A minibinder for an opacity protein-like surface antigen from Dysgonomonas

An arginine stood out on one face of the opacity protein-like surface antigen from Dysgonomonas, a positive charge on β-strands otherwise rich in tyrosines and hydrophobic residues. A 68-residue minibinder laid two helices across this face. Every structure and binding outcome described here came from computed models rather than measurement.

The target sequence was: MKKGFLFIILISAITSNAFTQENKNSLQANVLYGSKIETVGFGLTFNLTGQKHEFSPSANFFLPKSGFKVTEINLDYHRLYGIKDRIKIFPIIGLALSNWNGDYVEDKTTKFGLNLGLGGRYNIDDRFHAGFQYKYSVMSNSGSQSAPMLTIGYKL

The starting binder was: SALRKPKRAALEFFKILYNNIDDDDIEDLIFHVKLYSDIFKATDDEPDEEIDEEIERLYRAMLRRRDQ

Backbone model:
Amino acid sequence: MKKGFLFIILISAITSNAFTQENKNSLQANVLYGSKIETVGFGLTFNLTGQKHEFSPSANFFLPKSGFKVTEINLDYHRLYGIKDRIKIFPIIGLALSNWNGDYVEDKTTKFGLNLGLGGRYNIDDRFHAGFQYKYSVMSNSGSQSAPMLTIGYKL
Amino acid sequence: SALRKPKRAALEFFKILYNNIDDDDIEDLIFHVKLYSDIFKATDDEPDEEIDEEIERLYRAMLRRRDQ
């Protein structure tokens, strides 16, 4: 138990130093469409942003469709490329857990996925950024899904 | 459209990066293109030889640029 807390504290300290000298972490709101789920989702992302590297855990909740409610948790890595003063673009690699809840107990399924994506982000000012992502997810025991996403972030 | 053609979208995105990055960043880009290519080959239900050849040409151009 105590070793787990110490590990989390050490990871947090290392992550903060590695990611924060010239870039700010941000809390981000997501609006996305899942092509396999066939509905709109909303979510939050916390961006742990360094100079070249960003880790972005997120949770997204999709509106119910066809008797299913879907929740998705992602841990995404972004390799940031500054192509203009206010614009960064980035390939995305990540992991996804998707929980599908149907009307019956036997309809509940959890799926694991690999995310591949691309994104762009515009720094509006010192507080806000806005962006677009397109992620392709390959899920266990399922086909693939494409998910365009719009984002607005608040820098901390 | 891009919603149903993720492989084409990835190819065009990596072309933009290739034309806009510094030589110091080329090694990271090579890694991502190879990873995407390998994953698409392992999971692709609808292979497209034209796109696969374009990805390969881009990958080889990156290797040549790295080795200069």

Each candidate carried mutations in the best binder so far, called the parent sequence, and was compared with it.

The first candidate combined L3->F and T43->I. In the binder's first helix, L3 lay against target P148 and formed backbone hydrogen bonds with target Y134 and S146. In the second, T43 touched target V138. Against the target, the pair made for essentially unchanged predicted binding, and the parent sequence stayed. F3 found no stable contact, while I43 met target Y136, so a loss and a gain may have cancelled.

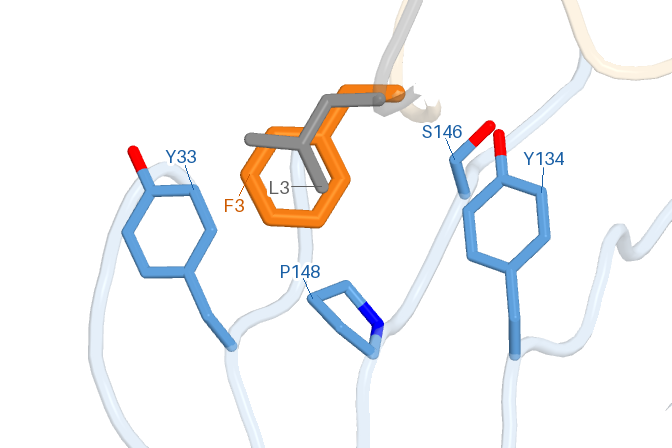
L3->F near target Y134, S146 and P148, with the old side chain gray, the new one orange and target residues blue. In every panel, a dashed line is a polar contact in that particular model; the description keeps to bonds found in a majority of the models.

T43->I was then paired with D28->S, which replaced a second-helix aspartate salt-bridged to the target's arginine, R79. This yielded a binder predicted to grip far more firmly, and it became the parent sequence. S28 hydrogen-bonded to target Y81, and I43 rested on target V138. Binder L3 moved against target Y136 as the backbone hydrogen bonds of binder A2 and L3 disappeared. A small hydroxyl may have suited this spot better than a carboxylate, although serine was never tested alone.

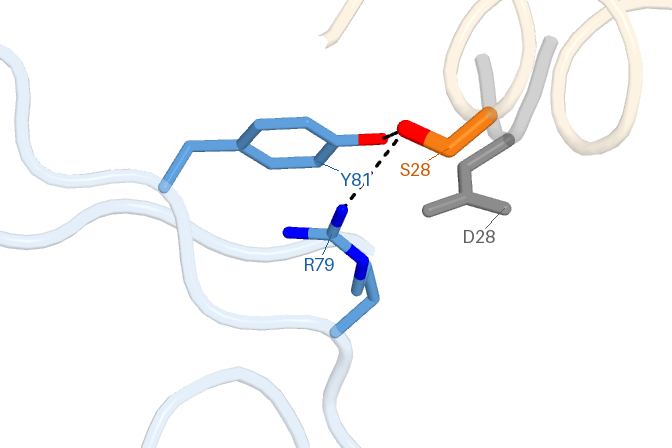
D28->S beside target R79 and Y81.

L17->I and N20->L altered the end of the first helix, where L17 touched target Y81 and I89 and N20 touched target I83. What followed for predicted binding was severe impairment. Both new residues kept the same partners, so the contacts did not explain the loss. Isoleucine branches close to the backbone and may have fitted the helix less comfortably.

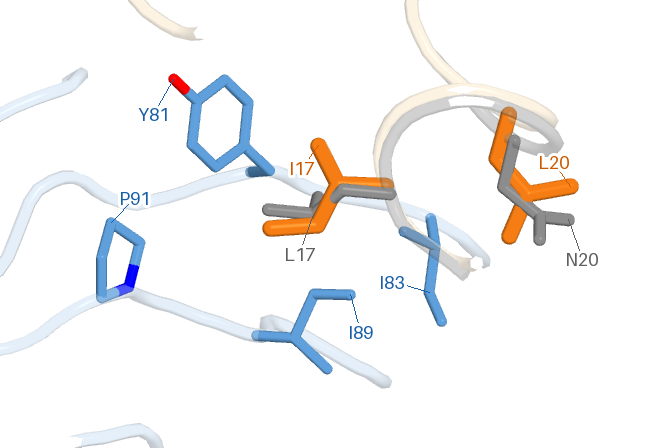
L17->I and N20->L among target Y81, I83, I89 and P91.

D25->L and L29->I came next, in the second helix. D25 formed salt bridges with target K52 and R79 and leaned on target Y81, which L29 only grazed. The variant was expected to show much weaker binding than the parent sequence. It could not be placed reliably on the target, so its contacts were unknown. Removing the acid that answered this basic patch was a plausible cause, though the change at 29 may have contributed.

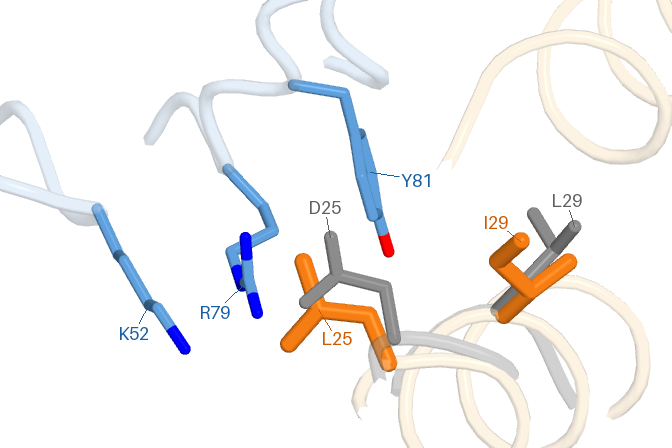
D25->L and L29->I laid onto the earlier pose, near target K52, R79 and Y81.

Another candidate combined A2->K, P6->F and E12->P in the first helix. P6 touched target Y136, while A2 and E12 had no lasting partners. So edited, the binder was predicted to bind far more strongly, and it became the parent sequence. F6 spread across target L116, G117, L118, Y134 and Y136. K2 hydrogen-bonded to the backbone of target S144, binder A10 reached target L118, and P12 made no steady contact. Glycine leaves a hollow on a sheet, and a ring covering the one at target G117 was a likely source of the gain, though the mutations were not separated.

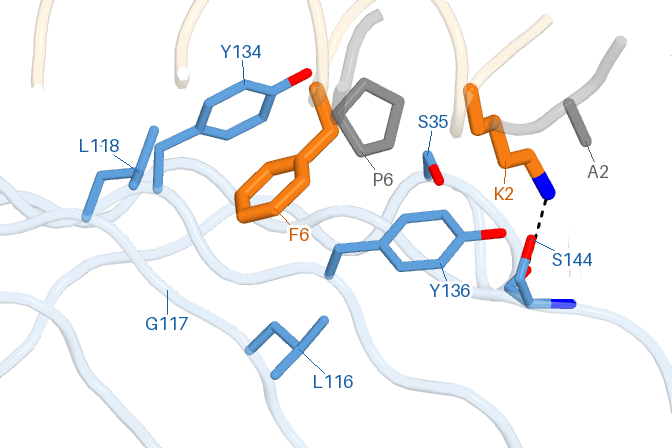
P6->F and A2->K with target L116, G117, L118, Y134, Y136 and S144.

L3->R and I21->Q replaced a leucine resting on target Y136 and, in the loop between the helices, an isoleucine resting on target Y81. They left the binder much weaker in the prediction. R3 stayed against target Y136 and added a hydrogen bond to it, Q21 stayed against target Y81, and binder F40 also reached Y136. Polar groups are costly to strip of water, and they may have been poorer covers for these rings despite the added contacts.

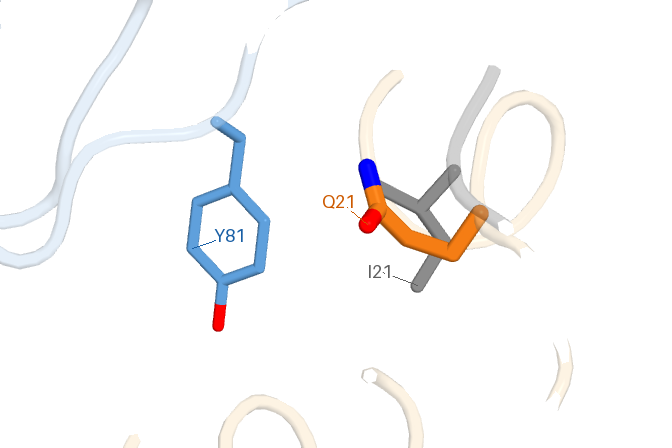
I21->Q beside target Y81.

F6->D removed the ring over target G117 and its neighbours, while I39->V shortened a second-helix side chain touching target L114 and L116. Together they made for a far worse predicted binder. V39 kept its partners. D6 hydrogen-bonded to target Y134 and S146 but no longer covered L116, G117, L118 or Y136, and binder K2, A10 and F14 lost their earlier contacts. The new hydrogen bonds probably could not repay the loss of buried hydrophobic surface.

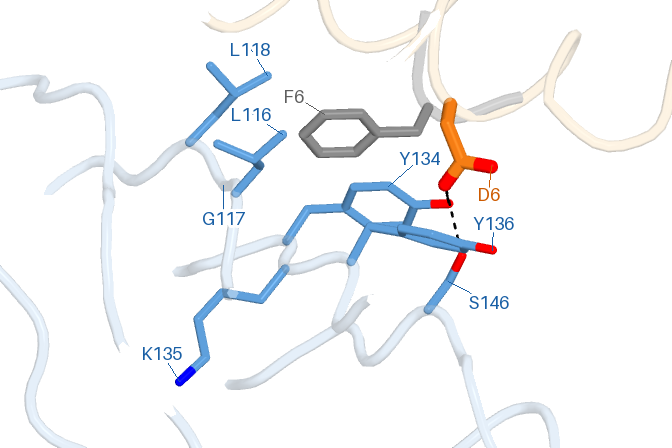
F6->D near target L116, G117, L118, Y134, Y136 and S146.

F6->Y added a hydroxyl to the same ring. It came with Y36->T, at a second-helix tyrosine that lay on target P91 and L116 and hydrogen-bonded to the backbone of target I92 and G117. The resulting binder was modelled to grip less firmly. Y6 preserved the ring's contacts and bonded to the backbone of target G117, whereas T36 had no stable partner. Binder K2 and F14 also lost contacts. Threonine was probably too small to fill the space, although a cost from Y6 could not be excluded.

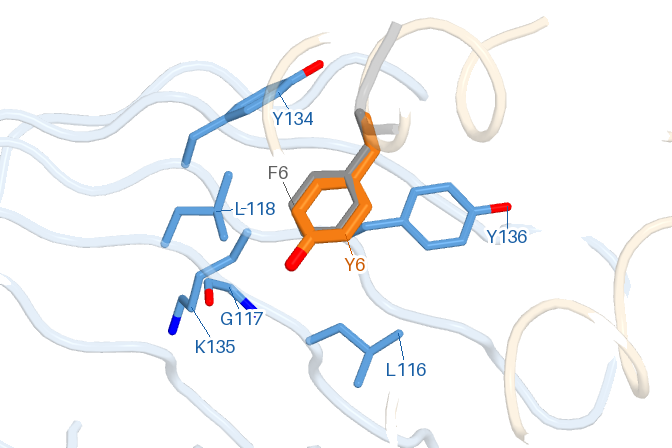
F6->Y over target L116, G117, L118, Y134 and Y136.

L3->M and L29->F changed the leucine on target Y136 and the leucine that now lay against target Y81 with a backbone hydrogen bond to it. The predicted consequence was a large impairment. M3 still met target Y136. F29 kept the hydrogen bond but lost the packing, and binder F14 parted from target P91. A rigid ring may have fitted poorly at 29, or flexible methionine may have replaced leucine poorly at 3.

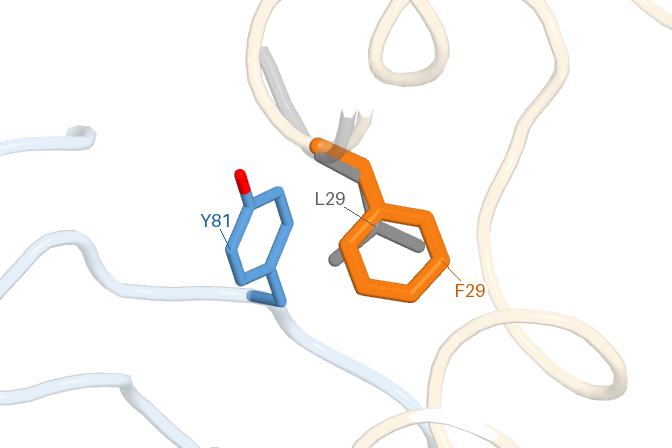
L29->F beside target Y81, with the old binder laid onto the new pose.

K2->R, F13->Y and Y36->I were tried together. K2 bonded to target S144, F13 lay in the first helix against target I89, F90, P91 and L118, and Y36 bridged the strands around target P91 and L116. Binding was expected to be on par with the parent sequence, which was retained. R2 kept its bond, added one to target S35, and touched target K36, Y136 and Q145. Y13 lay on target F90, L118 and G119, with hydrogen bonds to the backbone of F90 and G119, while I36 touched target I93. These new contacts may have offset those surrendered by the tyrosine at 36.

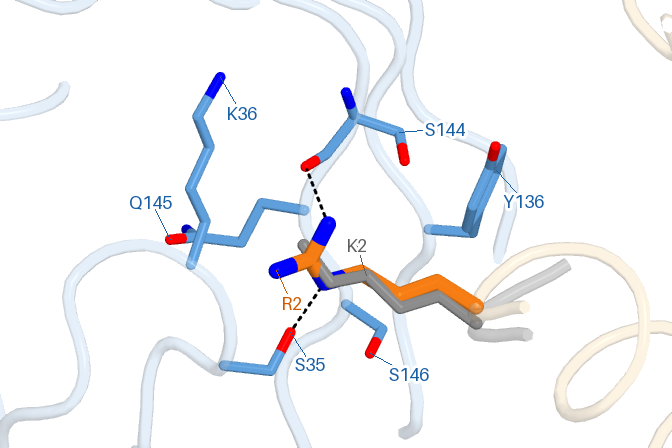
K2->R among target S35, K36, Y136, S144 and Q145.

F13->M and F40->M exchanged two rings for flexible chains, one on the patch around target F90 and the other, in the second helix, on target L116. With these mutations the binder was predicted to bind less strongly. M13 touched only target L118 and G119, and M40 scarcely reached target L116. Neighbouring contacts shifted too, with binder F6 and A10 leaving target L118 and F14 arriving there. Methionine apparently could not reproduce the broad coverage of a ring.

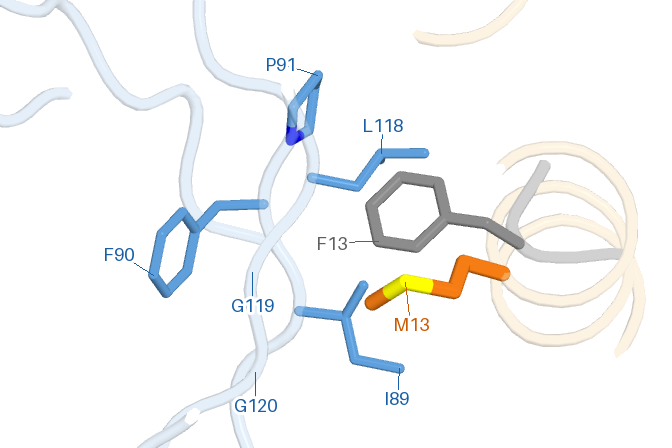
F13->M near target I89, F90, P91, L118 and G119.

L3->M returned with F14->I and L35->D, at binder residues touching target Y136, P91 and I93, respectively. They left a far weaker binder by computation. M3 kept its partner, but I14 had none, D35 only brushed target I93, and binder Y36 lost target P91. A shorter side chain at 14 and a charge facing isoleucine were both plausible liabilities, and methionine at 3 remained suspect.

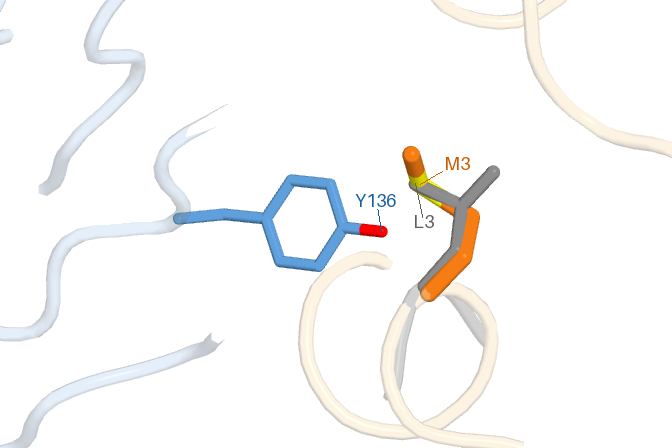
L3->M beside target Y136.

A10->V, I16->N and L17->E all fell in the first helix. A10 touched target L118, I16 skimmed target I83 and I89, and L17 lay against target Y81 and I89. They made for much worse predicted binding, and the models gave no dependable placement. Setting an amide and an acid against a hydrophobic surface was a likely cause, though valine may also have crowded the space at 10.

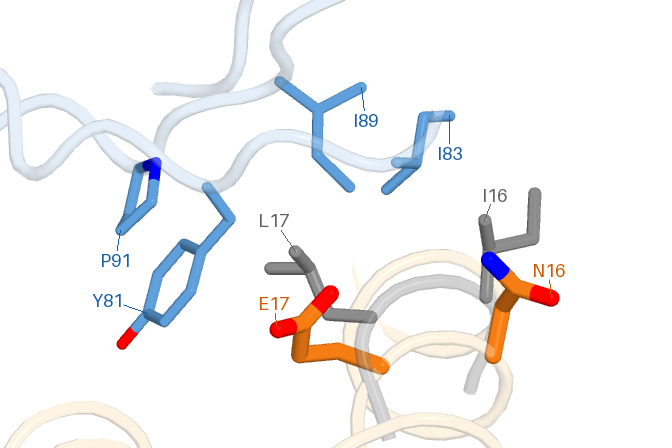
L17->E and I16->N near target Y81, I83, I89 and P91.

L17->M with N20->L revisited the binder residues facing target Y81 and I89, and target I83. The pair yielded a binder predicted to hold less firmly. M17 kept the leucine's partners and added target P91, L20 stayed on target I83, and binder K2 lost its hydrogen bond. The local contacts gave no clear reason. Both candidates containing N20->L fell short, but each also replaced L17, so either position could have been responsible.

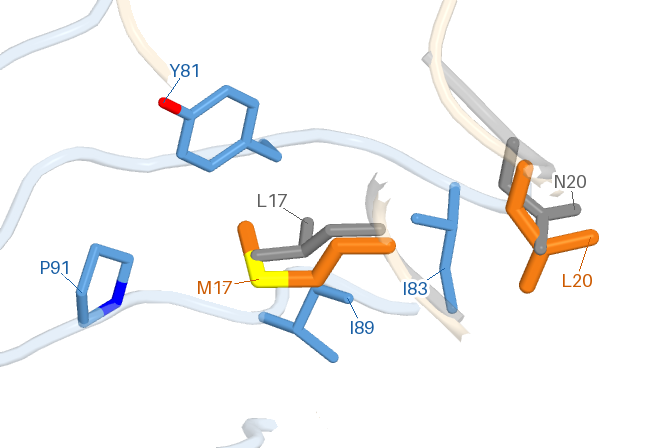
L17->M and N20->L among target Y81, I83, I89 and P91.

A9->K changed a first-helix alanine against target Y134, and S28->N changed the serine that by now hydrogen-bonded to both target R79 and Y81. The modelled effect on binding was an impairment. K9 still touched target Y134. N28 lay against target R79 without either hydrogen bond, and binder L29 lost its backbone bond to target Y81. Aspartate had also accompanied poorer predicted binding than serine, suggesting that this spot preferred a short hydroxyl, although the lysine's share was unknown.

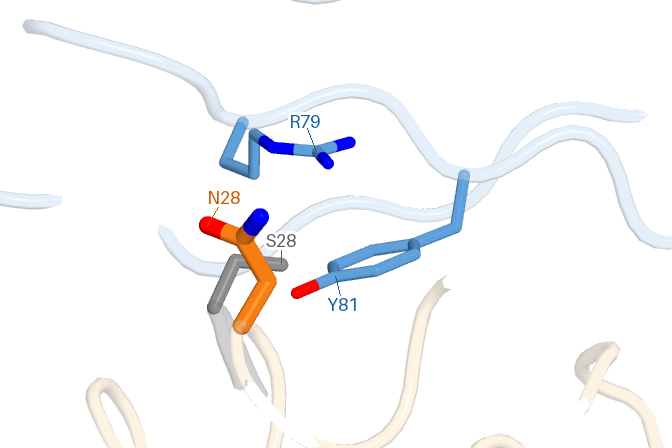
S28->N beside target R79 and Y81.

F13->S and L29->A shrank the ring on the patch around target F90 and the leucine on target Y81. This variant was expected to bind far more weakly than the parent sequence. S13 reached only target L118, and A29 retained only the backbone hydrogen bond. Binder F6 and A10 left target L118, and F14 shifted there from target P91. The same rearrangement had occurred with methionine at 13, so an aromatic ring probably helped seat the first helix.

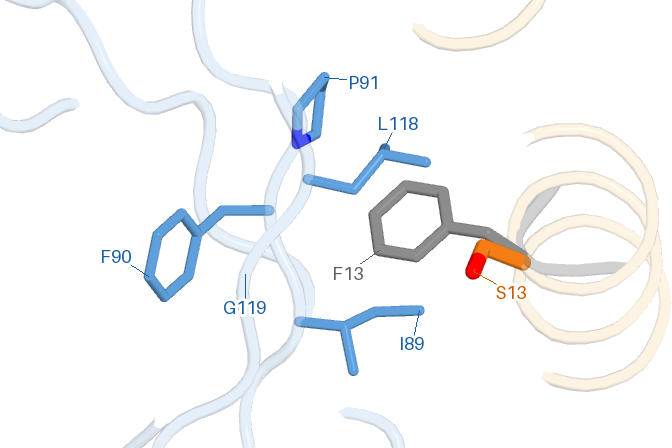
F13->S near target I89, F90, P91, L118 and G119.

A9->L enlarged the residue against target Y134, while Y36->F removed the hydroxyl from the tyrosine bonded to the backbone of target I92 and G117. So changed, the binder was predicted to bind about as strongly, and the parent sequence stayed. L9 kept target Y134, and F36 lay on target P91, I93 and L116 without the hydrogen bonds. Hydrophobic bulk therefore seemed more important at 36 than the hydroxyl, consistent with the threonine and isoleucine candidates.

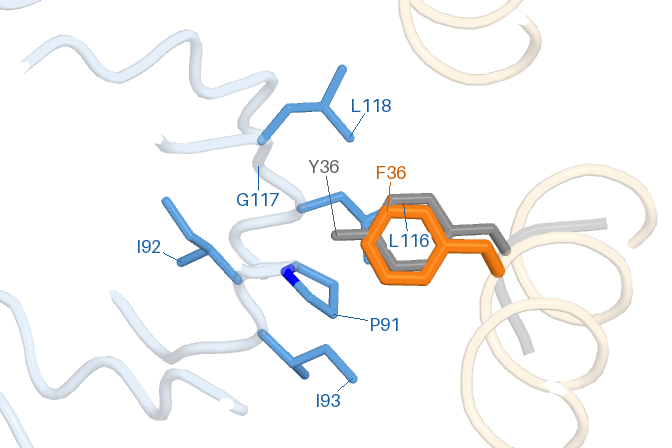
Y36->F among target P91, I92, I93, L116 and G117.

K2->R reappeared with I16->V and I21->V. K2 bonded to target S144, I16 lightly brushed target I83 and I89, and I21 touched target Y81. The mutations left an equally good predicted binder and were not carried forward. R2 again reached target S35, K36, Y136 and Q145 while keeping S144. V16 grazed target I89, and V21 stayed on target Y81. These positions seemed to tolerate conservative changes, and arginine's wider reach brought no evident benefit.

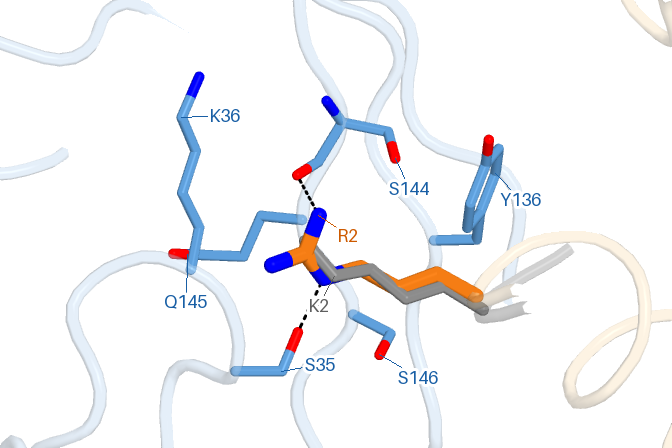
K2->R with target S35, K36, Y136, S144 and Q145.

L3->D and A9->L changed the binder residues against target Y136 and Y134, respectively. They made for a far worse binder in the prediction. Both new side chains kept those partners. Since A9->L had been tolerated alongside Y36->F, the aspartate was the likelier cause, perhaps because a carboxylate gained little in return for shedding water against an aromatic ring.

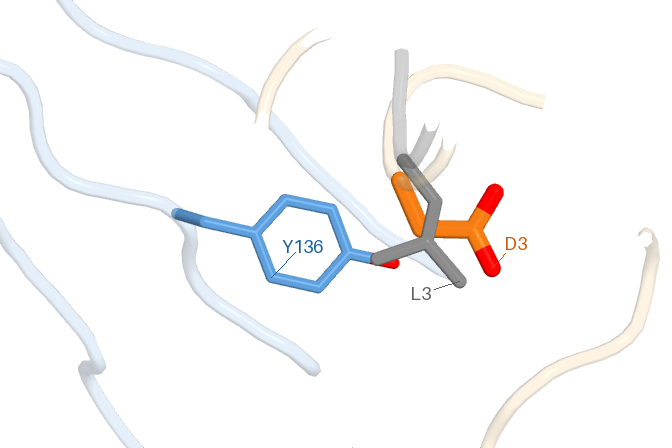
L3->D beside target Y136.

The best design overall carried D28->S and T43->I together with A2->K, P6->F and E12->P. It was predicted to bind far better than the starting binder, with a confidently modelled interface.

Its sequence was: SKLRKFKRAALPFFKILYNNIDDDDIESLIFHVKLYSDIFKAIDDEPDEEIDEEIERLYRAMLRRRDQ

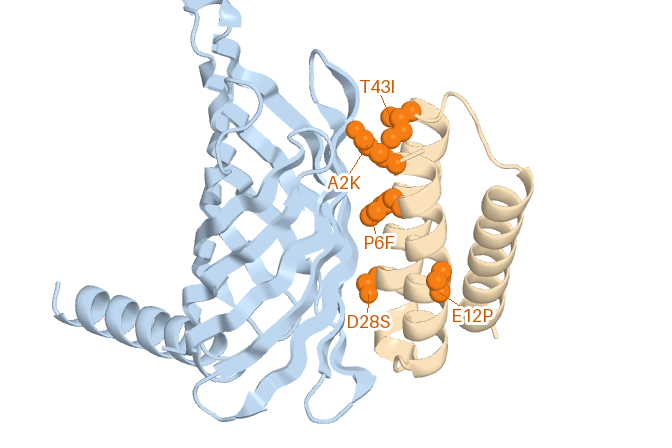
The final complex, with the target pale blue, the binder pale orange and side chains differing from the start as orange spheres.

The predictions favored broad hydrophobic coverage of the target's strands. Binder position 6 was best served by phenylalanine over target G117 and its neighbours, position 13 by an aromatic ring near target F90 and L118, and position 36 by a bulky hydrophobic side chain, with or without a hydroxyl. The models also favored keeping the leucines at binder positions 3, 17, 29 and 35, along with F14, N20 and F40. At the polar end, they favored binder D25 against target K52 and R79, and a small serine at 28 bonded to target R79 and Y81. Binder position 2 accepted lysine or arginine, and 16 and 21 accepted valine.

Because the mutations came in groups, these preferences remained inferences. The predictions argued against shrinking the aromatic anchors, removing the acid at 25, and placing charged or polar side chains where the binder covered hydrophobic surface, even when they brought new hydrogen bonds.